Editing a nanobody against a PIN family protein

Target sequence: MNEPYRAVIDTNVLVAGLYSASGASHQILQWVEQGEIVPFLSTTLLFEYEELLRRKQNSLLLTDREIDDVLDGFCSLAETRNIHFLWRPQLSDPKDDHVLELAVAASVADIITHNVKDFSRASSFGVRVIRPAELLLTLRKLRRDTPRSSIPSGELPWVH

Starting nanobody (VHH, 119 residues): QVQLVESGGGLVQPGGSLRLSCAASGSTSGIMLWGWYRQAPGEQRESVASMRILLPIKYADSVKGRFTISRDNAKNTVALQMNSLKPEDTAVYYCHAAFSYGGEAYDYWGQGTQVTVSS

The predicted pose of the binder on its target:
């Protein structure tokens, strides 16, 4: 089993991970950056990312160029799959349904979100919804259950 | 409170390599930006490299292609690999970390580690 974890990353996870280096959302974004998680994007989700990043620009301490760089980087990482879901016109339902539709179109992608209740009907489409902290624990467990691929010796302790 | 501790400095011949490491301890929650700065005698402190998640790594023009910043997420350490060192790289190198709170940026600095490039 060598395939990276496939996921649709809800906008609140992106923002939370950029807001603070502590916590599971930040670690999810690190795994995206490292290729351990392959994010799936639609045009609608990308627009949602941009809108929220610009709205929270001051609290995130991001310039306009840096917001463009984050969006470009995400698009680049998502392009390792030949599955760019064609975006829906802005006139269709743009709320959380587009996130679920993207996950369905990707066939096997999970939705990573802080707001699991927003996706209560996802299971009826065969889509799993998971919180960042729950995913982190699951993936850490898989690493512990894979002996001899453990953390390098001399790991520095971190105090939180 | 955050403490930053640099290691790996020293004396090296031109063309040589050094690897600097910076370990953070204390309340490291919320660190968003990591960087390396340097200051030569009589000069202003200058940025050498900086990184933030999902952003391109930034390097000073004078070190591009020779220096590489990297982060070990499991160890909360940041490293600076310095290759093809030149006498003009001689400086005290400082680890830098920044976090935000309420839309304000706050900075922490290490005490510095001396790098000397000399024949």
């Amino acid at each position: 089993m060598n395939e990276p974890y496939r996921a649709v990353i809800d906008t609140n996870v992106l923002v939370a991970g950029l807001y603070s280096a502590s916590g599971a959302s930040h670690q999810i974004l690190q795994w995206v950056e490292q290729g351990e998680i392959v994010p799936f994007l639609s045009t609608t989700l990308l627009f949602e990312y941009e809108e929220l990043l610009r709205r929270k620009q001051n609290s995130l301490l991001l310039t306009d160029r840096e917001i463009d760089d984050v969006l470009d980087g995400f698009c680049s990482l998502a392009e390792t799959r030949n599955i760019h879901f064609l975006w829906r016109p802005q006139l269709s339902d743009p709320k959380d349904d587009h996130v679920l539709e993207l996950a369905v179109a990707a066939s096997v992608a999970d939705i990573i979100t802080h707001n699991v209740k927003d996706f209560s009907r996802a299971s009826s489409f065969g889509v799993r919804v998971i919180r960042p902290a729950e995913l982190l624990l699951t993936l850490r467990k898989l690493r512990r259950d894979t002996p001899r691929s453990s953390i390098p010796s001399g790991e520095l302790p971190w105090v939180h | 409170q955050v403490q930053l501790v640099e290691s790996g400095g020293g004396l090296v011949q031109p063309g040589g390599s050094l690897r600097l490491s910076c370990a953070a301890s204390g309340s490291t929650s919320g660190i968003m930006l990591w960087g390396w700065y340097r200051q030569a005698p009589g000069e202003q402190r200058e940025s050498v490299a900086s990184m933030r998640i999902l952003l391109p790594i930034k390097y000073a023009d004078s070190v591009k292609g020779r220096f590489t910043i990297s982060r070990d997420n499991a160890k909360n350490t940041v490293a600076l690999q310095m290759n093809s060192l030149k006498p003009e790289d001689t400086a005290v190198y400082y680890c830098h970390a920044a976090f935000s709170y309420g839309g304000e940026a706050y900075d922490y600095w290490g005490q510095g580690t001396q790098v000397t490039v000399s024949s």

The target is a putative PIN family toxin component of a toxin-antitoxin system from an unclassified Candidatus Kentron, possibly just one domain. The site is mostly helical, with hydrophobic residues (L18, Y19, L29, V70, F74), polar ones (H26, Q30) and acidic ones (E33, E66, D69), plus loops at S20 to S22, L61 to L62 and the C-terminus. Every structure here is modelled, and every binding outcome is a prediction drawn from the modelled interface, not a measurement.

Numbering is sequential along each chain, with no antibody scheme. At the start, the binder's CDR2 makes most of the contacts, through R52, I53, L54, L55, P56 and K58, the last forming a salt bridge with target E66. Binder M32 in CDR1 rests on target Y19, and binder S100 in CDR3 on target L61. Each round edits the binder's working design, the best so far, and is compared with it.

Round 1 is M32D, which scoring places below the working design in predicted binding. Binder M32 lies against the ring of target Y19, but with aspartate the model cannot place the binder reliably. A short, charged side chain is probably a poor substitute for flexible, nonpolar methionine beside an aromatic ring. M32 stays.

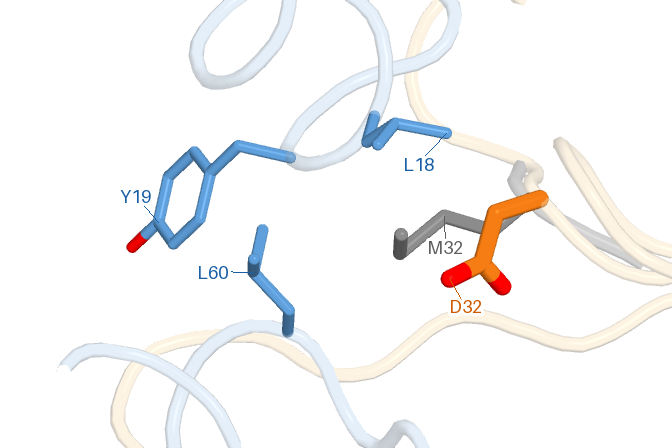
M32D, laid onto the earlier design's pose, near target L18, Y19 and L60, with the old side chain gray, the new one orange and the target's residues blue. Each close-up shows one of several predicted models, with close polar atoms joined by dashes; the text goes by what most predictions agree on, which may be fewer bonds.

In round 2, introduce L54F and the result is a steep decline in predicted binding. Binder L54 nestles against target L29 and F74 while its backbone hydrogen-bonds to target E33. The phenylalanine variant has no dependable bound arrangement. The side chain is still hydrophobic, so I suspect shape: a rigid ring may not fit where leucine does. The edit is dropped.

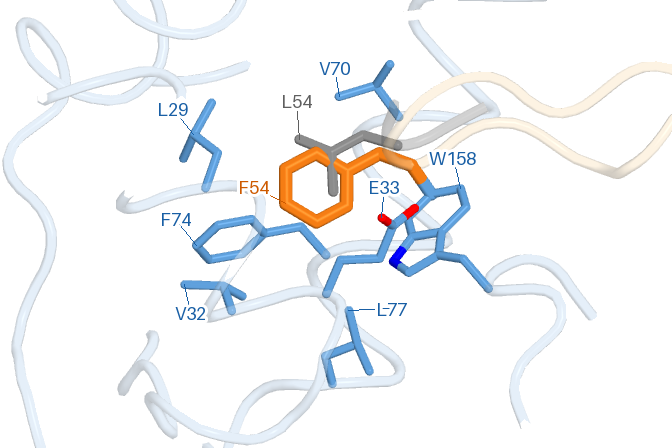
L54F with target L29, E33, V70, F74 and W158.

Should the binder carry S27V+R52L, as in round 3, its affinity is expected to fall sharply. Binder S27 in CDR1 has no lasting contact, whereas R52 hydrogen-bonds to the backbone of target L18, L60 and L61 and leans on L62. The variant cannot be docked with confidence. Leucine's side chain cannot make those bonds, which makes it the likelier cause, but this round does not separate the edits. Neither is kept.

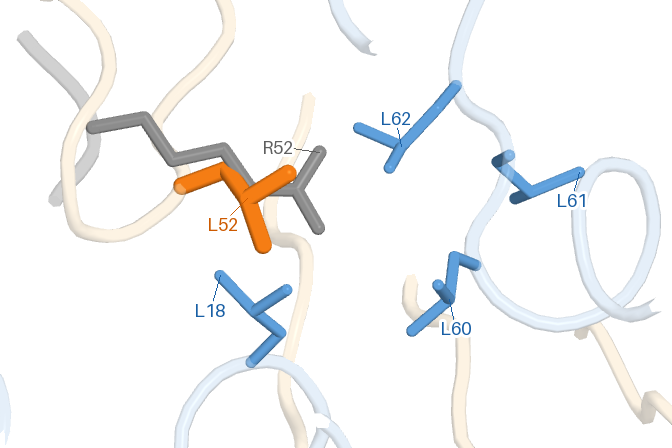
R52L with target L18, L60, L61 and L62.

Round 4 scores L55I. Predicted verdict: gain. Binder L55 contacts target E66 and V70, and isoleucine retains only E66. Next door, however, binder L54 gains close contact with target E33 and a backbone hydrogen bond to target W158. Isoleucine branches nearer the backbone than leucine and may settle the loop in a way that helps its neighbour. L55I enters the working design.

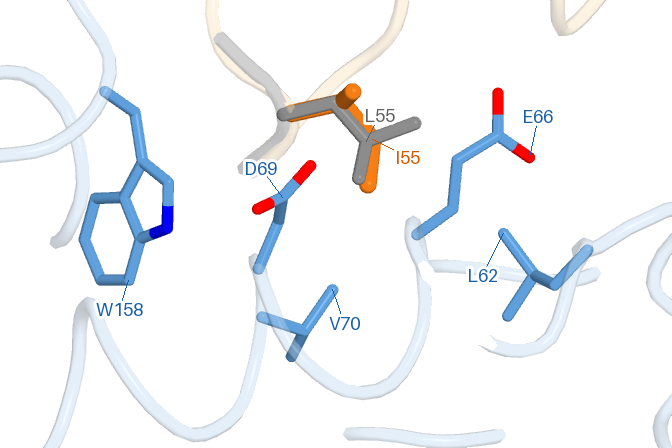
L55I with target L62, E66, D69, V70 and W158.

My read on round 5, I53L: no real difference in predicted affinity. Either side chain at this binder position lies along target H26, L29, Q30 and E33. This stretch of helix seems to accept a nonpolar group of that size regardless of where it branches. The working design keeps I53.

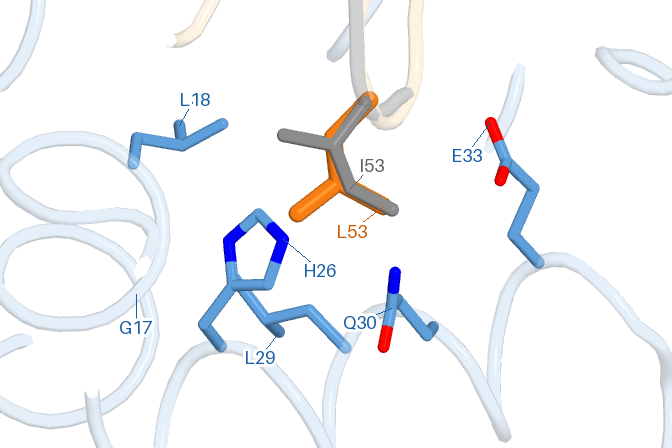
I53L with target H26, L29, Q30 and E33.

Round 6 takes R52L alone, and its computed binding lands far below the working design. Binder R52 now hydrogen-bonds to the backbone of target L60 and L61 and rests on L62, while the leucine variant yields no trustworthy complex. So this edit is damaging without S27V. Although the target residues here are leucines, what they appear to need is a hydrogen-bond donor for their backbone carbonyls. R52 stays.

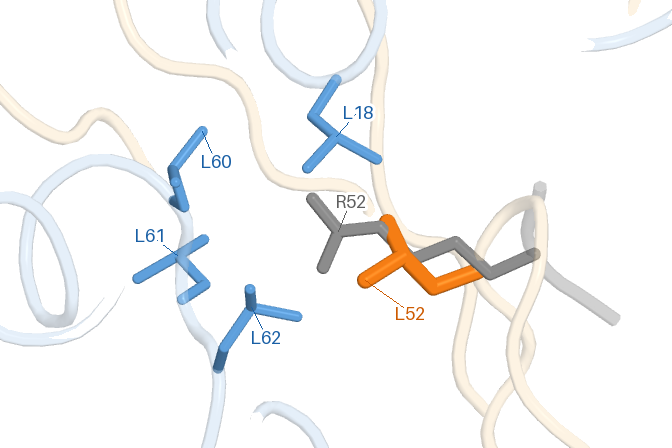
R52L with target L18, L60, L61 and L62.

Introduce R52K in round 7 and there is essentially no shift in predicted binding. The binder's lysine preserves the hydrogen bond to the backbone of target L61, gives up the L60 bond and the L62 contact, and forms a salt bridge with target E66. The exchange looks roughly even, suggesting that a long, positively charged donor is what matters. With nothing gained, R52 remains.

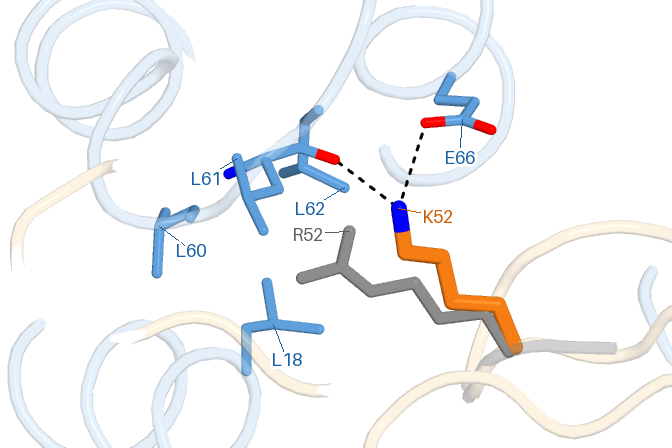
R52K with target L60, L61, L62 and E66.

With R52Y+P56Y in round 8, affinity is predicted to drop a long way. Before the edits, binder R52 bonds to the backbone of target L60 and L61, and binder P56 sits against target D69. Afterwards no binding mode is convincing. Tyrosine has a hydroxyl but lacks arginine's charge and flexibility, and replacing proline loosens the loop while adding bulk. Either could be responsible, and both are discarded.

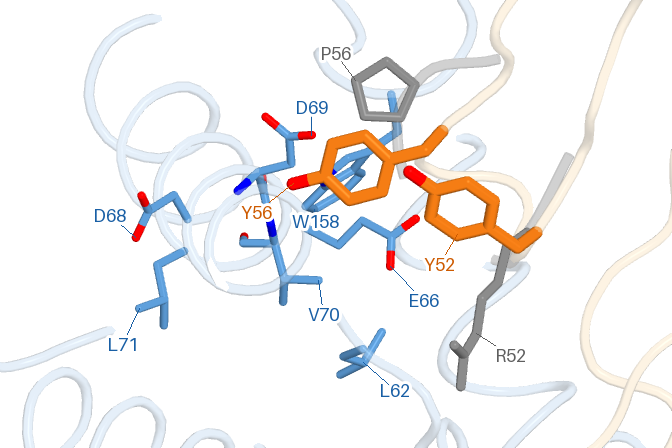
R52Y+P56Y, laid onto the earlier design's pose, near target L62, E66, D69, V70 and W158.

Round 9 scores I55T. Predicted verdict: loss. The binder's threonine still meets target E66 and also reaches D69, but binder I53 loses its contact with target E33. Threonine branches where isoleucine does, yet is smaller and polar, so it may support the loop less well despite its added contact. I55 stays.

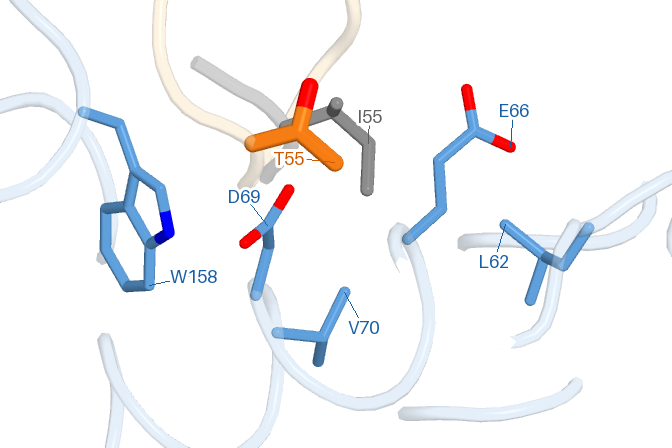
I55T with target L62, E66, D69, V70 and W158.

For round 10, A105G, I read the predicted affinity as about unchanged. Binder A105 in CDR3 rests on target L61, and glycine only grazes it. The lost methyl group apparently contributes little, perhaps because binder S100 also covers L61. The edit is not carried forward.

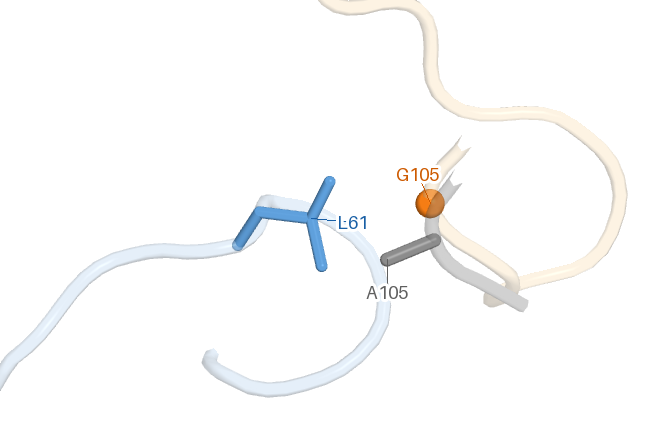
A105G with target L61.

Scoring puts round 11, I57T+S100T, above the working design in predicted binding. Binder I57 in CDR2 only brushes target W158 and H160, and T57 brushes H160 alone. In CDR3, binder S100 contacts target L61 and hydrogen-bonds to the backbone of S59, while T100 holds the L61 contact without that bond. Threonine's extra methyl might suit the leucine, but the contacts do not explain the gain, and neither edit can be credited alone. Both join the working design.

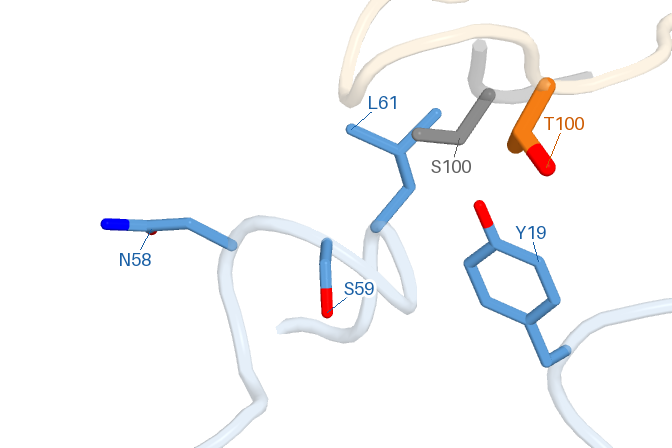
S100T with target Y19, N58, S59 and L61.

Round 12 introduces R52F, and a large decline in predicted binding follows. In place of binder R52's bonds to the backbone of target L60 and L61 and its contact with L62, the model finds no reliable way to seat the binder. Like leucine, phenylalanine offers neither a side-chain donor nor a charge, and greater hydrophobic bulk does not seem to compensate. R52 is retained.

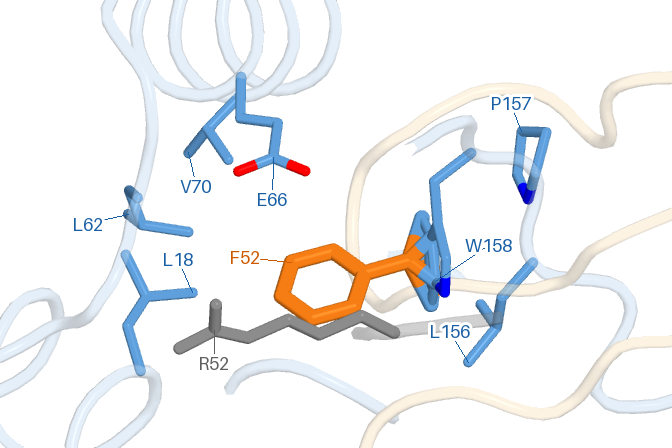
R52F with target L18, L62, E66, V70 and W158.

Should the binder carry T100D, the edit in round 13, its modelled affinity falls heavily. Binder T100 sits against target L61, whereas aspartate makes only glancing contact with Y19, S59 and L61. Binder M32 also loses a contact it has by now made with target H26. Serine and threonine are both neutral, so the likely problem is a negative charge in largely nonpolar surroundings. T100 stays.

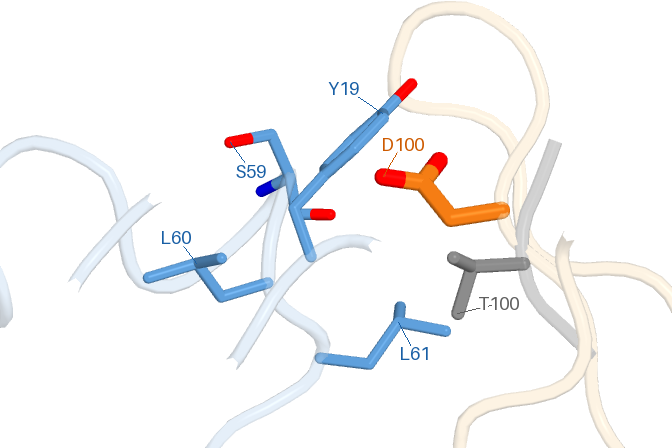
T100D with target Y19, S59, L60 and L61.

Round 14 scores G30V+P56G. Predicted verdict: large loss. Binder G30 in CDR1 skims target A21 and S22, and binder P56 lies against target D69. The variant's placement on the target is uncertain. Valine could crowd CDR1 or forbid a backbone shape that glycine allows, while glycine at 56 could leave CDR2 too flexible. The effects cannot be separated, and neither edit is kept.

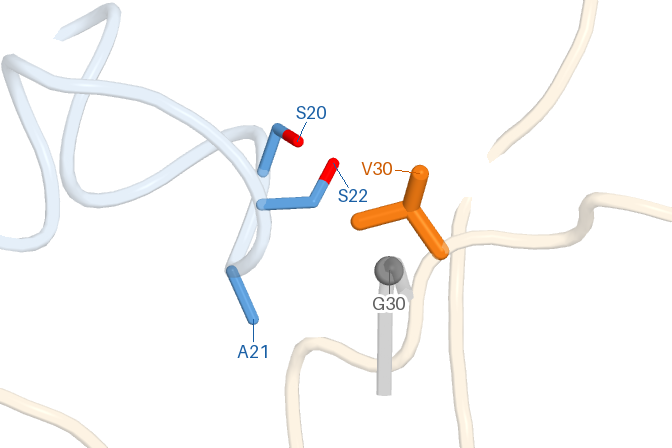
G30V with target S20, A21 and S22.

My read on round 15, L54I: a major loss of predicted affinity. Binder L54 is lodged among target L29, E33, F74 and W158, with backbone hydrogen bonds to E33 and W158. Isoleucine, though the same size, leaves no credible bound structure. Taken with L54F, this suggests that the pocket selects for leucine's particular shape. L54 stays.

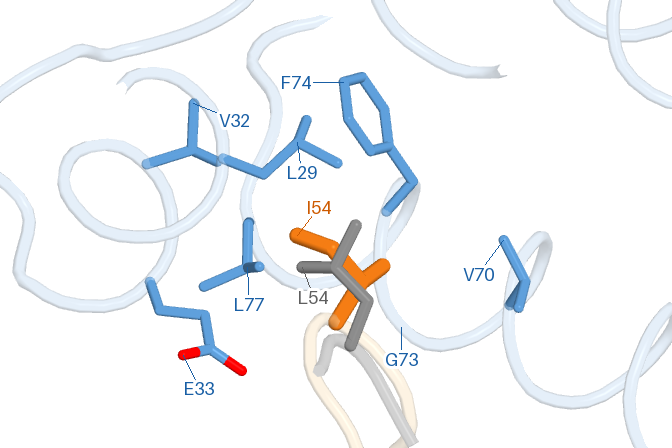
L54I with target L29, V32, E33, V70 and F74.

In round 16, I55V scores below the working design for predicted binding. The binder's valine still contacts target E66, and binder R52 even gains a salt bridge to that residue, so the contacts do not account for the loss. Since isoleucine outperforms leucine, threonine and valine here, I infer that both its branching and its full length matter. I55 is kept.

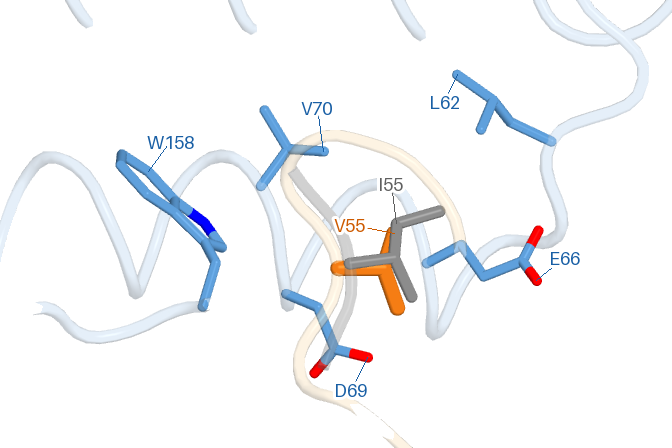
I55V with target L62, E66, D69, V70 and W158.

Introduce F99I in round 17 and predicted binding improves. Neither side chain at this CDR3 position makes a persistent contact with the target, but nearby binder Y101 now settles against target Y19. The benefit is probably indirect, with the smaller, branched residue letting CDR3 present its tyrosine to the target's ring. F99I enters the working design.

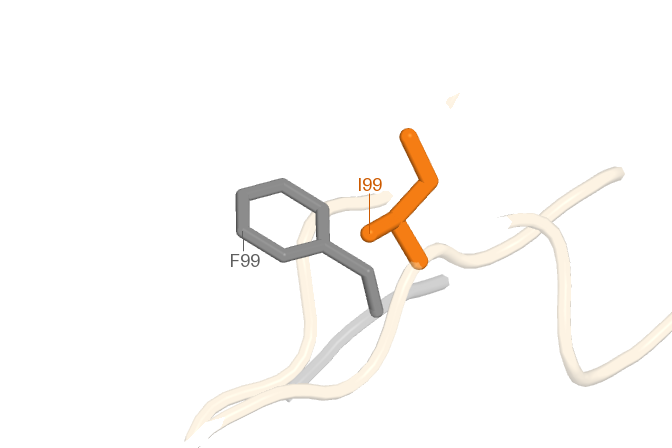
F99I, with no target residue close enough to be drawn.

The best design overall carries L55I+I57T+F99I+S100T. It is predicted to bind far better than the starting nanobody, and its interface is modelled with confidence.

Final sequence: QVQLVESGGGLVQPGGSLRLSCAASGSTSGIMLWGWYRQAPGEQRESVASMRILIPTKYADSVKGRFTISRDNAKNTVALQMNSLKPEDTAVYYCHAAITYGGEAYDYWGQGTQVTVSS

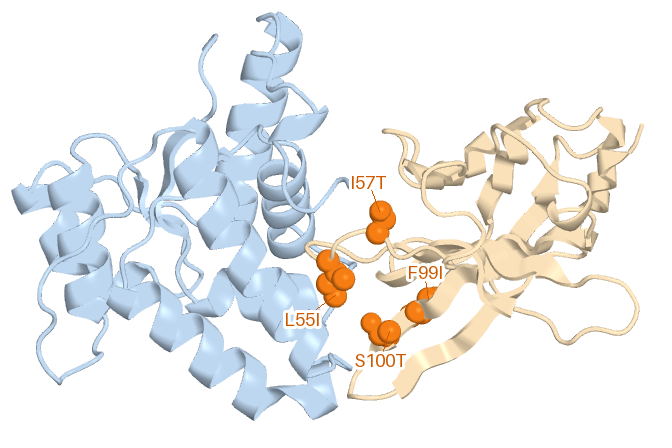
The whole final complex, with the target pale blue, the binder pale orange and the side chains that differ from the start as orange spheres.

For this target, the predictions favor an interface built on the binder's CDR2. Position 52 needs a long, positive donor, arginine or lysine, aimed at the target backbone around L61. Position 54 needs leucine, which in the final model fits among target L29, E33, V70, F74 and W158. Position 53 takes isoleucine or leucine along the helix from target H26 to E33, and position 55 does best with isoleucine beside target E66. Binder P56 against target D69 and binder K58 paired with E66 persist to the end, though P56 is only edited in combination and K58 is never edited.

Around that core, the predictions favor uncharged side chains in CDR1 and CDR3: binder M32 against target L18, S20, A21 and H26, and binder T100 against target L61, the latter gained together with T57. Binder I99 seems to help from behind, with Y101 meeting target Y19. Backbone hydrogen bonds from binder S29, G102 and G103 to target S22, Y19 and S59, respectively, complete the modelled interface. They argue against aspartate at 32 or 100, leucine or phenylalanine at 52, phenylalanine or isoleucine at 54, smaller side chains at 55, and the pairs R52Y+P56Y and G30V+P56G.